The site on this target, a DUF1476 domain-containing protein from Polymorphobacter, poses a mixed chemical problem. Its largely helical surface sets phenylalanines and small aliphatic side chains among acids and bases, so a binder must cover hydrophobic groups while accommodating nearby charges of both signs.

Target: MTTFDEREAGFEAKFTHDADVEFRIVARANKLLGTWAAGKLGMTPEASEDYARTVVHAEFEKAGHQGVFDKIFSDLAVRGIGISAADVRAAMDATQAEARHQIMDVA

Starting antibody Fv: VH: QVQLQQPGAELVKPGASVKLSCKASGYTFTDYWMHWVKQRPGRGLEWIGRINPKNGETKYNEKFKSKATLTVDKPSSTAYMQLSSLTSEDSAVYYCARGVNNFYGIFRYWGQGTTVTVSS VL: QAVVTQESALTTSPGETVTLTCRSSTGFDDEFNFVNWVQEKPDHLFTGLIGGTDYRFPGVPARFSGSLIGNKAALTITGAQTEDEAIYFCALRDGDNAVFGGGTKLTVL

In silico complex, binder last:
Amino acid sequence: MTTFDEREAGFEAKFTHDADVEFRIVARANKLLGTWAAGKLGMTPEASEDYARTVVHAEFEKAGHQGVFDKIFSDLAVRGIGISAADVRAAMDATQAEARHQIMDVA
Amino acid sequence: QVQLQQPGAELVKPGASVKLSCKASGYTFTDYWMHWVKQRPGRGLEWIGRINPKNGETKYNEKFKSKATLTVDKPSSTAYMQLSSLTSEDSAVYYCARGVNNFYGIFRYWGQGTTVTVSS
Amino acid sequence: QAVVTQESALTTSPGETVTLTCRSSTGFDDEFNFVNWVQEKPDHLFTGLIGGTDYRFPGVPARFSGSLIGNKAALTITGAQTEDEAIYFCALRDGDNAVFGGGTKLTVL
């Protein structure tokens, strides 16, 4: 009988064995999320592309996508956009799910 | 801040095994993959593999699949690489390295390296 | 597997701008195929400089920048200093693997 820690490790190893697919999902999700946030900020298409890059850079600041959350929530709050922390997390979840759909349908 | 501590040197005999350690501090050990890299003089850098400390999942460079075994000890925040059936070709400096996240910046922080010398 | 190519050596002088390049058979883009830049100084002192092709890590001097130039990734040092004499490696993902370039020895005279 495996311990809880051994069972969890084996379970997670099964789900994460295709790390390239997971990377592509994360990369697409950040692009989609950056576009979503730029739309809320009223940006032009050119400014939206630049903004999406700053969202990707926020991944380098903190683990677990916390840097991305902090950046987007702060940017919206500074502009007076009435979007809650829960709304931002919901957008992060929705863009992750959409990115997974887009990447997995092609793969 | 983030630190990866490795022993400076290991002297081993041909045919033996050695277990190299990499003690991590200054961050949540299970949040980041740990990579292992080999450097021989004049030969550049070779990626050996990586381990996800959260669940123990590993990926290996095919060249090292039968040579290296990566493990972790979560309570001590220590990653290990065992090298088996040592030959003179295994004499090298071995590094552990961690990124900023698991996807975009994979080699931000490095250990000082362990020099392994295989001699008879 | 990706073939990653760098200049073997470059020479510059203090105050000059120098650009190191990295070419990969898999190519580079701004969504999936990123480059990382790593510096090796004497006595096996490694540190990451750039991730995600153009993100300079905190604490890295501002004279270092990353970019794409044509079909190559570039590490540019604007106003090189004598302490920048080092070996510079690019690294990238190829599937689940990491692959290093051969490294560029930069000499600053």
């Amino acid at each position: 009988m495996t311990t809880f820690d051994e069972r969890e490790a084996g379970f997670e190893a099964k789900f994460t064995h295709d790390a390239d697919v997971e990377f592509r999902i994360v990369a697409r999700a950040n692009k989609l999320l950056g576009t979503w946030a730029a739309g809320k900020l009223g940006m032009t298409p050119e400014a939206s592309e630049d903004y999406a890059r700053t969202v990707v850079h926020a991944e380098f600041e903190k683990a677990g996508h916390q840097g991305v959350f902090d950046k987007i929530f702060s940017d919206l709050a500074v502009r007076g956009i009435g979007i809650s922390a829960a709304d931002v997390r919901a957008a992060m979840d929705a863009t992750q799910a959409e990115a997974r759909h887009q990447i997995m349908d092609v793969a | 801040q983030v630190q990866l501590q490795q022993p400076g040197a290991e002297l081993v005999k041909p045919g033996a095994s050695v277990k190299l350690s990499c003690k991590a501090s200054g961050y949540t050990f299970t949040d980041y993959w740990m990579h292992w890299v080999k450097q021989r003089p004049g030969r550049g850098l070779e990626w050996i593999g990586r381990i996800n400390p959260k669940n123990g999942e590993t990926k290996y460079n095919e060249k090292f699949k039968s040579k290296a075994t990566l493990t972790v000890d979560k309570p001590s925040s220590t990653a290990y690489m065992q090298l088996s059936s040592l030959t003179s070709e295994d004499s090298a400096v071995y590094y552990c390295a961690r990124g900023v996240n698991n996807f975009y910046g994979i080699f931000r922080y490095w250990g000082q390296g362990t020099t392994v010398t295989v001699s008879s | 597997q990706a073939v990653v190519t760098q200049e073997s050596a470059l020479t510059t002088s203090p105050g000059e701008t120098v650009t190191l390049t990295c070419r990969s058979s898999t190519g580079f883009d701004d969504e999936f195929n990123f480059v990382n830049w790593v510096q090796e100084k004497p006595d096996h002192l490694f540190t990451g400089l750039i991730g995600g092709t153009d993100y300079r890590f905190p604490g890295v001097p501002a004279r270092f920048s990353g970019s794409l130039i044509g079909n190559k990734a570039a590490l540019t040092i604007t106003g090189a200093q004598t302490e920048d004499e080092a070996i510079y490696f690019c690294a990238l993902r190829d599937g689940d693997n990491a692959v290093f370039g051969g490294g560029t020895k930069l000499t600053v005279l």

Nothing here is measured in a laboratory: the structures are modelled, and each effect is judged from the predicted interface. H: and L: mark the antibody's heavy and light chains, each numbered sequentially, and unprefixed residues belong to the target. Each mutant is built on and compared with the baseline, the best design so far.

## Mutant 1: CDR-H3 and CDR-L2

H:V100 lies against F60, while L:D54 forms a salt bridge with R53 and a hydrogen bond to H57. What does H:V100→Y/L:D54→T do?

Result: Computed binding goes down. The tyrosine still meets F60 and the threonine keeps the H57 bond, but the R53 bridge passes to L:D30. Losing the acid may matter, though neither replacement is tested alone.

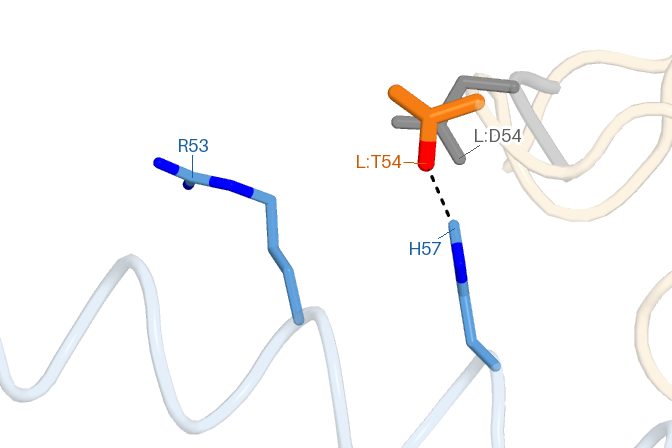
L:D54→T near R53 and H57, with the old side chain gray, the new one orange and target residues blue. Throughout, dashed lines are the polar contacts of just the one model drawn; some don't hold up in repeat predictions, and the text doesn't count them.

## Mutant 2: three light-chain sites

L:E31 pairs with R28 and K31, framework residue L:G51 grazes F60, and L:Y55 contacts H57, F60 and E61. How does L:E31→R/L:G51→N/L:Y55→I fare?

Result: It underperforms badly in silico, with no reliable docking arrangement. An arginine facing two bases could be repelled, but any of the three replacements may contribute.

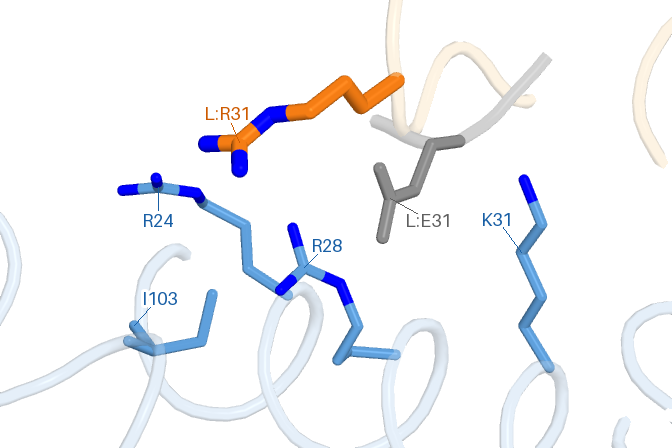
L:E31→R with R24, R28, K31 and I103.

## Mutant 3: a CDR-H3 glycine

H:G105 only brushes F60. What follows from H:G105→F?

Result: The replacement is predicted to improve binding and joins the baseline. The ring makes no lasting target contact, but H:I106 reaches F60 as L:F57 leaves it, H:Y104 gains V26, and H:Y32 bonds to the E61 backbone. The benefit seems indirect, perhaps through shaping the loop.

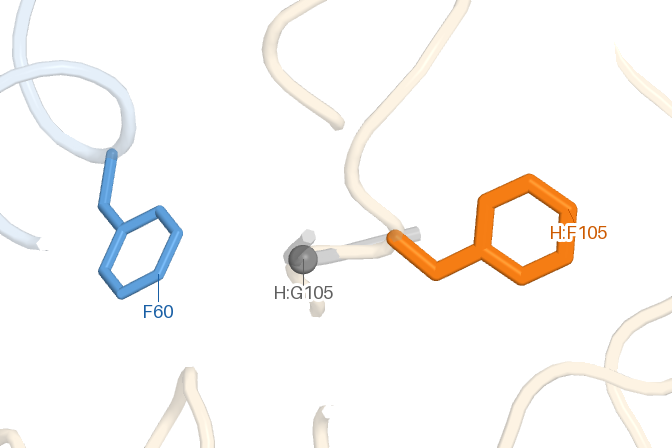
H:G105→F with F60.

## Mutant 4: framework and CDR-L3

L:G51 skims F60. L:R93 bonds to the A19 backbone, pairs with D20 and rests on F23. What is the effect of L:G51→R/L:R93→Q?

Result: Computed binding falls steeply, and the complex cannot be placed with confidence. Arginine may crowd the glycine's space, while glutamine gives up charge and reach.

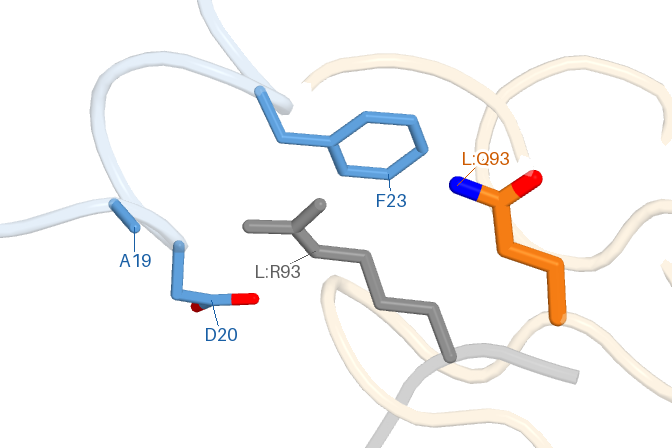
L:R93→Q with A19, D20 and F23.

## Mutant 5: two heavy-chain loops

H:N52 in CDR-H2 has no stable target contact, and H:F103 in CDR-H3 covers E22, F23 and V26. Where does H:N52→Y/H:F103→Y lead?

Result: The pair outperforms the baseline in silico, and both are kept. H:Y52 stays off the target, and H:Y103 retains F23 and V26. H:Y32 trades its E61 backbone bond for contact with A63, H:V100 reaches K62, and H:N101 bonds to the E59 backbone. A better fit along this target loop may explain the gain.

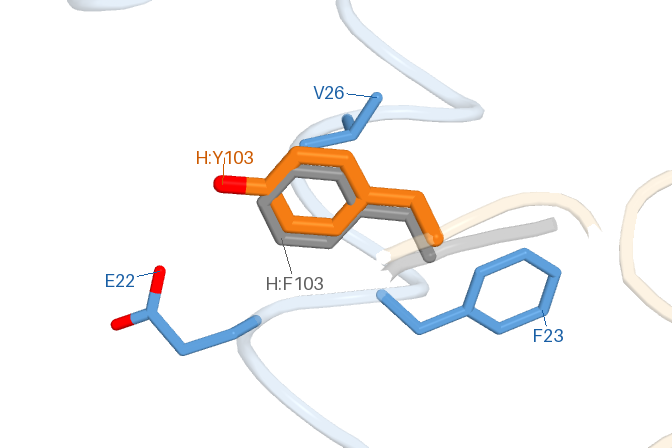
H:F103→Y with E22, F23 and V26.

## Mutant 6: a ring and a CDR-L2 pair

H:Y103 sits on F23 and V26, L:D54 holds R53 and H57, and L:Y55 spans H57, F60 and E61. What happens with H:Y103→I/L:D54→E/L:Y55→D?

Result: The combination is predicted to impair binding severely, leaving no trustworthy model of the complex. Two rings disappear and an acid arrives where E61 could repel it, so several causes are plausible.

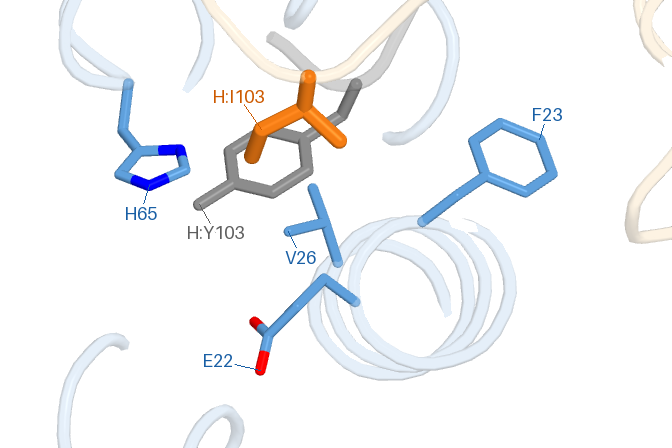
H:Y103→I with E22, F23, V26 and H65.

## Mutant 7: the CDR-L2 tyrosine

L:Y55 lies across H57, F60 and E61, hydrogen-bonding to the last. How does L:Y55→R compare?

Result: Computed binding drops sharply. Arginine touches H57 and F60 but forms no bridge to E61, which also loses H:R108 and L:P58. Tyrosine's combination of ring and hydroxyl apparently suits this spot better than a flexible cation.

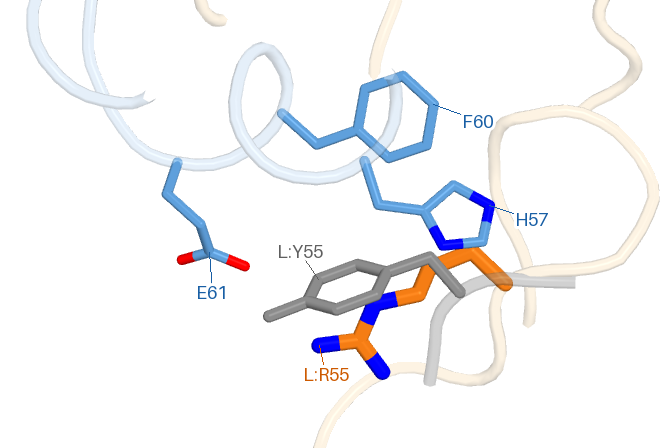
L:Y55→R with H57, F60 and E61.

## Mutant 8: along CDR-H3

H:Y103 contacts F23 and V26. H:Y104 touches those plus V56, E59 and F60, and bonds to N30. H:R108 pairs with E61. What comes of H:Y103→I/H:Y104→F/H:R108→K?

Result: This mutant underperforms in silico. Isoleucine and lysine preserve their predecessors' partners, whereas phenylalanine gains A27 but loses V56 and the N30 bond. The missing hydroxyl is a reasonable, unproven suspect.

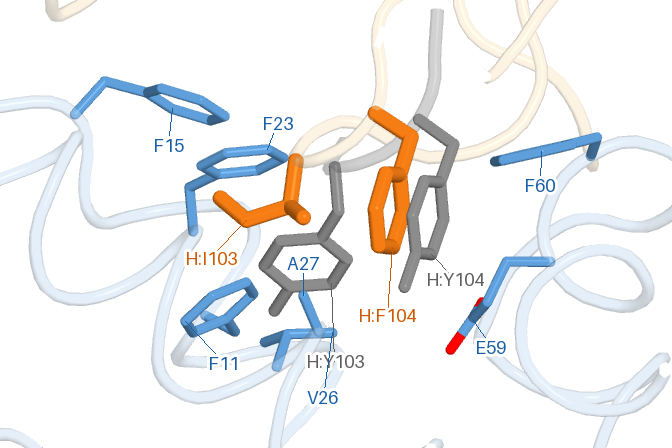
H:Y104→F/H:Y103→I with target residues including F23, V26, E59 and F60.

## Mutant 9: the CDR-L1 glutamate

L:E31 makes a salt bridge with R28. What does L:E31→P change?

Result: It is predicted to impair binding greatly. Proline finds no steady partner, although L:F32 now touches R28. Lost charge pairing is a likely cause, and proline may also distort the loop.

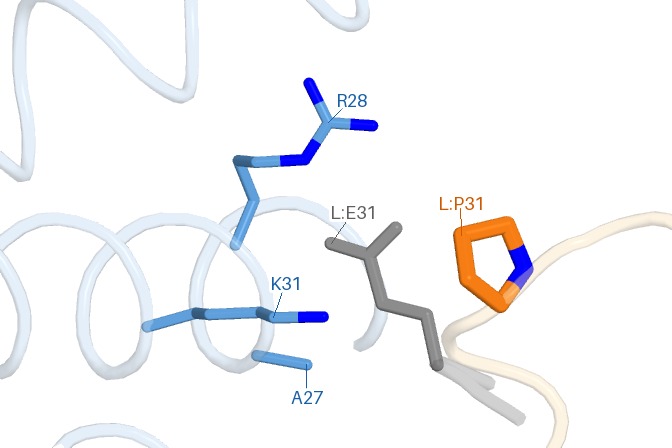
L:E31→P with A27, R28 and K31.

## Mutant 10: CDR-L1 and CDR-L2

L:F32 rests on R24 and A27, and L:D54 engages R53 and H57. How does L:F32→L/L:D54→Y perform?

Result: Computed binding goes far down. Leucine touches F23 and R24, while tyrosine merely grazes H57. Despite a new bridge from L:D29 to R24, giving up both polar links of L:D54 probably hurts, and the lost ring may too.

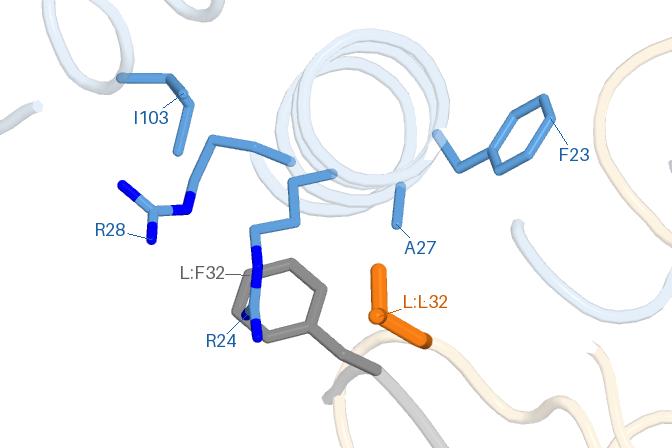
L:F32→L with F23, R24, A27, R28 and I103.

## Mutant 11: two CDR-H3 side chains

H:Y104 reaches from F23 to F60 and bonds to N30, and H:I106 adjoins F60. What about H:Y104→F/H:I106→F?

Result: The pair underperforms by a wide margin in silico. Both rings contact F60, but H:F104 lacks the N30 and V56 contacts, and H:Y32 and H:V100 leave K62. Added bulk may compound the loss of the hydroxyl.

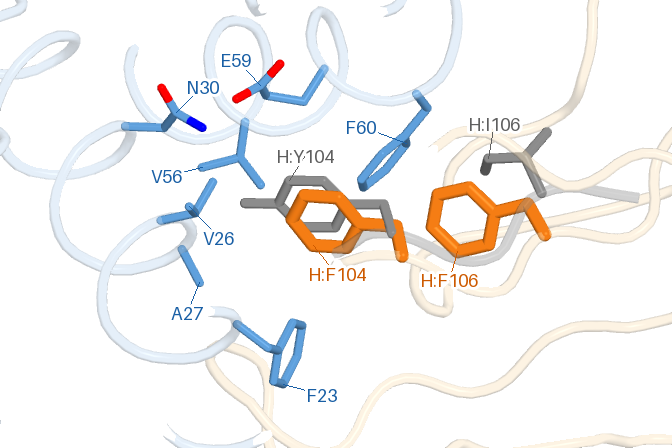
H:Y104→F/H:I106→F with target residues including F23, N30, V56 and F60.

## Mutant 12: the CDR-L3 arginine

In the current baseline, L:R93 leans on F23. What does L:R93→Y bring?

Result: A large decline in computed binding. Tyrosine touches D20 and F23, yet H:Y104 loses its N30 bond and two heavy-chain contacts with K62 vanish. A slender, positive side chain near acidic D20 may help seat the whole antibody.

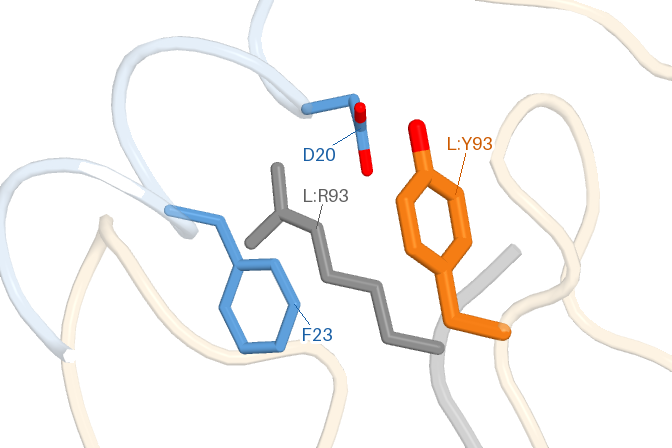
L:R93→Y with D20 and F23.

## Mutant 13: three loops

H:I106 touches F60, L:F34 contacts F23 and V56, and L:D96 hardly reaches A19. How does H:I106→L/L:F34→I/L:D96→P turn out?

Result: It is predicted to impair binding. Leucine keeps F60, isoleucine only skims F23, and proline brushes D20. Heavy-chain contacts with K62 and V26 fall away, suggesting a shifted fit that cannot be assigned to one replacement.

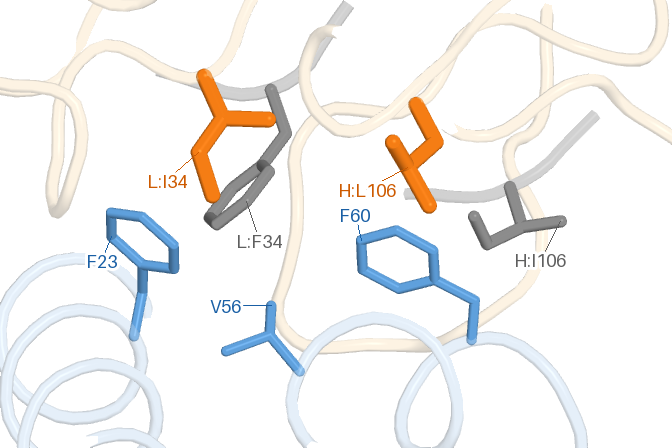
L:F34→I/H:I106→L with F23, V56 and F60.

## Mutant 14: the framework glycine

L:G51 makes only glancing contact with F60. What happens with L:G51→K alone?

Result: Computed binding goes down markedly. Lysine bonds to H57, lies against F60 and pairs with E61, but H:R108 loses its own E61 bridge, and contacts with K62 and V26 are shed. A side chain here probably intrudes on the existing arrangement, consistent with the asparagine and arginine mutants.

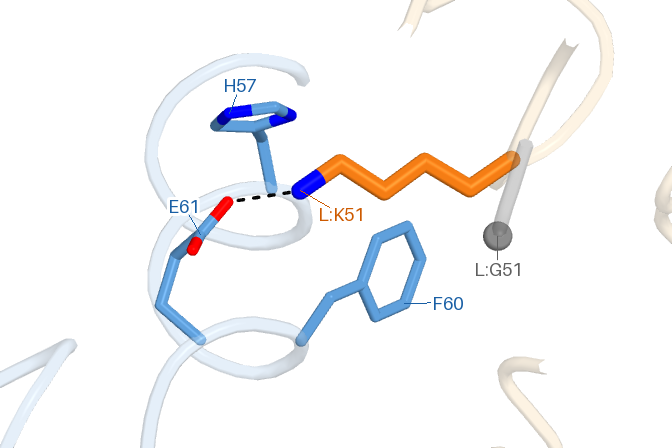
L:G51→K with H57, F60 and E61.

## Mutant 15: two heavy-chain tyrosines

H:Y32 in CDR-H1 covers K62 and A63, while H:Y104 spans F23, V26, V56, E59 and F60 and bonds to N30. What is the outcome of H:Y32→E/H:Y104→I?

Result: The mutant underperforms heavily in silico. Glutamate scarcely touches A63 and forms no bridge to K62, and isoleucine has no persistent contact. A short, branched side chain seems unable to fill the central tyrosine's place, though both replacements remove packing.

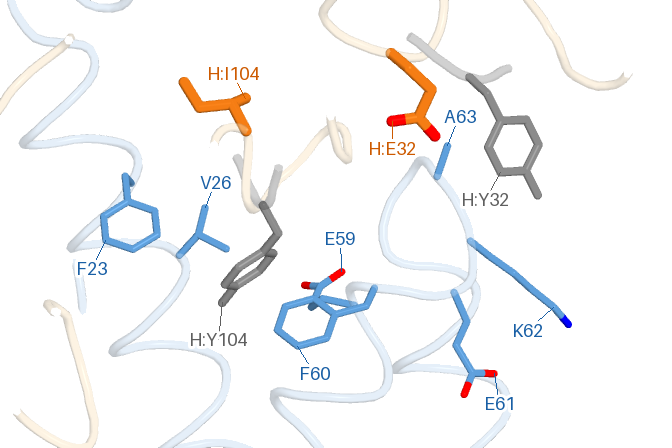
H:Y104→I/H:Y32→E with target residues including F23, F60, K62 and A63.

## Mutant 16: neighbors in CDR-L2

L:D54 binds R53 and H57 through polar contacts, and L:Y55 covers H57, F60 and E61. How does L:D54→E/L:Y55→H measure up?

Result: These replacements are predicted to impair binding. Glutamate keeps the R53 bridge but loses the hydrogen bond to H57. Histidine still touches H57 and F60 and bonds to E61, although H:R108 loses its bridge there. Side-chain length and ring size may matter even when the chemistry is similar.

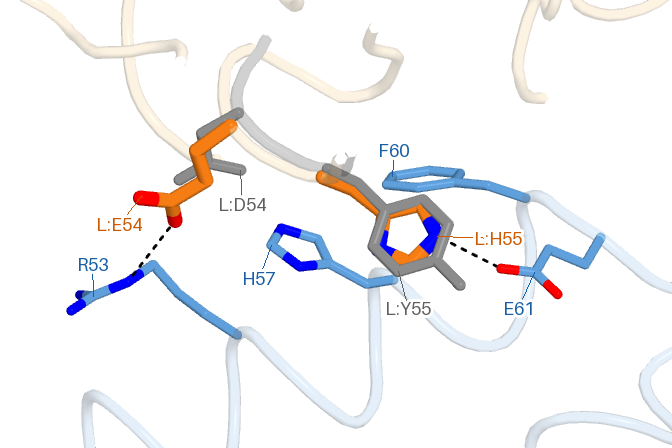
L:D54→E/L:Y55→H with R53, H57, F60 and E61.

## Mutant 17: CDR-H2 and two light-chain loops

H:K59 has no regular target partner, L:F34 meets F23 and V56, and L:D96 grazes A19. What does H:K59→Y/L:F34→L/L:D96→G do?

Result: Computed binding goes up, and all three enter the baseline. H:Y59 settles against A19, while the leucine and glycine make no sustained target contact. H:V100 gains E61, and H:Y104 exchanges V26 for A27. The new tyrosine contact may help, but its share is unknown. The L:F34 ring appears dispensable in this combination.

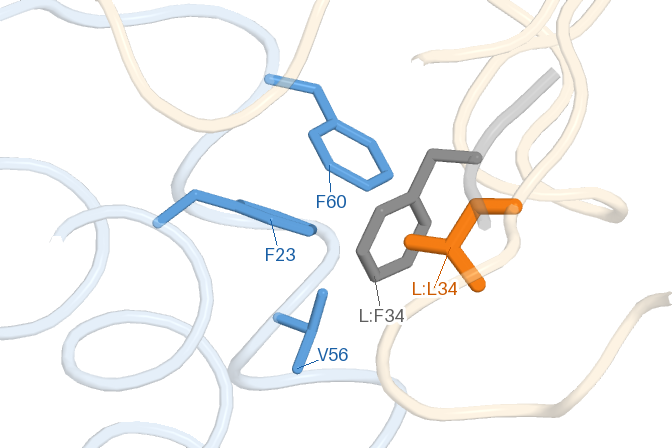
L:F34→L with F23, V56 and F60.

## Mutant 18: a CDR-L3 asparagine

L:N97 has no consistent contact with the target. What is the effect of L:N97→L?

Result: Computed binding is essentially unchanged, and the baseline stands. Leucine also stays clear of the target, which probably explains the tolerance. Elsewhere, H:K65 pairs with E12, H:E62 comes near that same acid, and two contacts with E61 lapse.

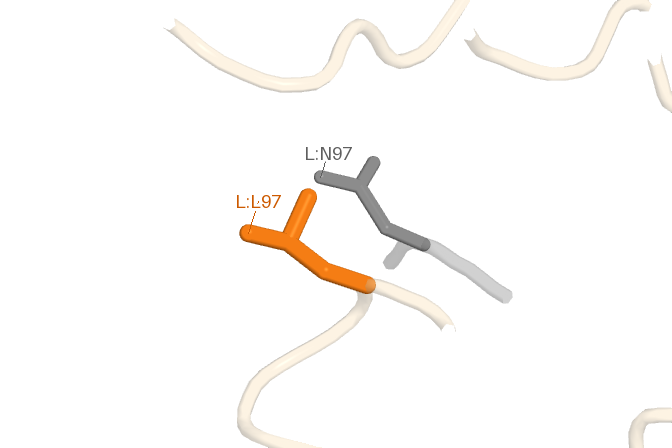
L:N97→L, with no target residue close enough to draw.

## What the target asks of a binder

The best design is mutant 17, which carries H:N52→Y/H:K59→Y/H:F103→Y/H:G105→F/L:F34→L/L:D96→G. It far outperforms the starting antibody in silico, and its interface is modelled with confidence.

Final sequence: VH: QVQLQQPGAELVKPGASVKLSCKASGYTFTDYWMHWVKQRPGRGLEWIGRIYPKNGETYYNEKFKSKATLTVDKPSSTAYMQLSSLTSEDSAVYYCARGVNNYYFIFRYWGQGTTVTVSS VL: QAVVTQESALTTSPGETVTLTCRSSTGFDDEFNLVNWVQEKPDHLFTGLIGGTDYRFPGVPARFSGSLIGNKAALTITGAQTEDEAIYFCALRDGGNAVFGGGTKLTVL

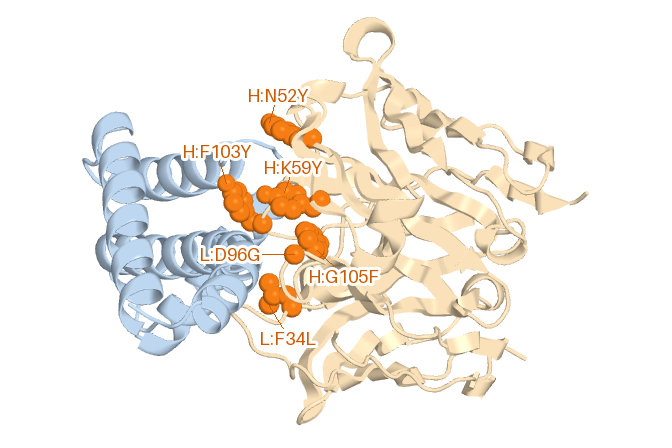
The final complex, with the target pale blue, the binder pale orange and side chains that differ from the start as orange spheres.

The predictions favor an aromatic center over the target's hydrophobic patch. H:Y103 covers F23 and V26, while H:Y104 stretches from F23 to F60 and offers its hydroxyl to N30. H:V100 and H:I106 add aliphatic packing on F60, and L:F32 covers F23, R24 and A27. L:Y55 supplies a ring for H57 and F60 and a hydrogen bond to E61. At the margins, H:Y32 meets K62 and A63, and H:Y59 meets A19. Phenylalanine at H:105 is favored without a steady contact of its own.

Around that center, the models prefer matched charges: glutamate at L:31 for R28 and K31, aspartate at L:54 for R53 and H57, and a base at H:108 for E61. Arginine is preferred at L:93, beside F23 and the A19 backbone.

The predictions argue against adding a side chain at L:G51, removing the acid at L:31, or replacing L:Y55 or L:R93. They also discourage changing H:Y104 or L:D54, although that evidence comes only from combined replacements. A new contact tends not to pay when it displaces established ones.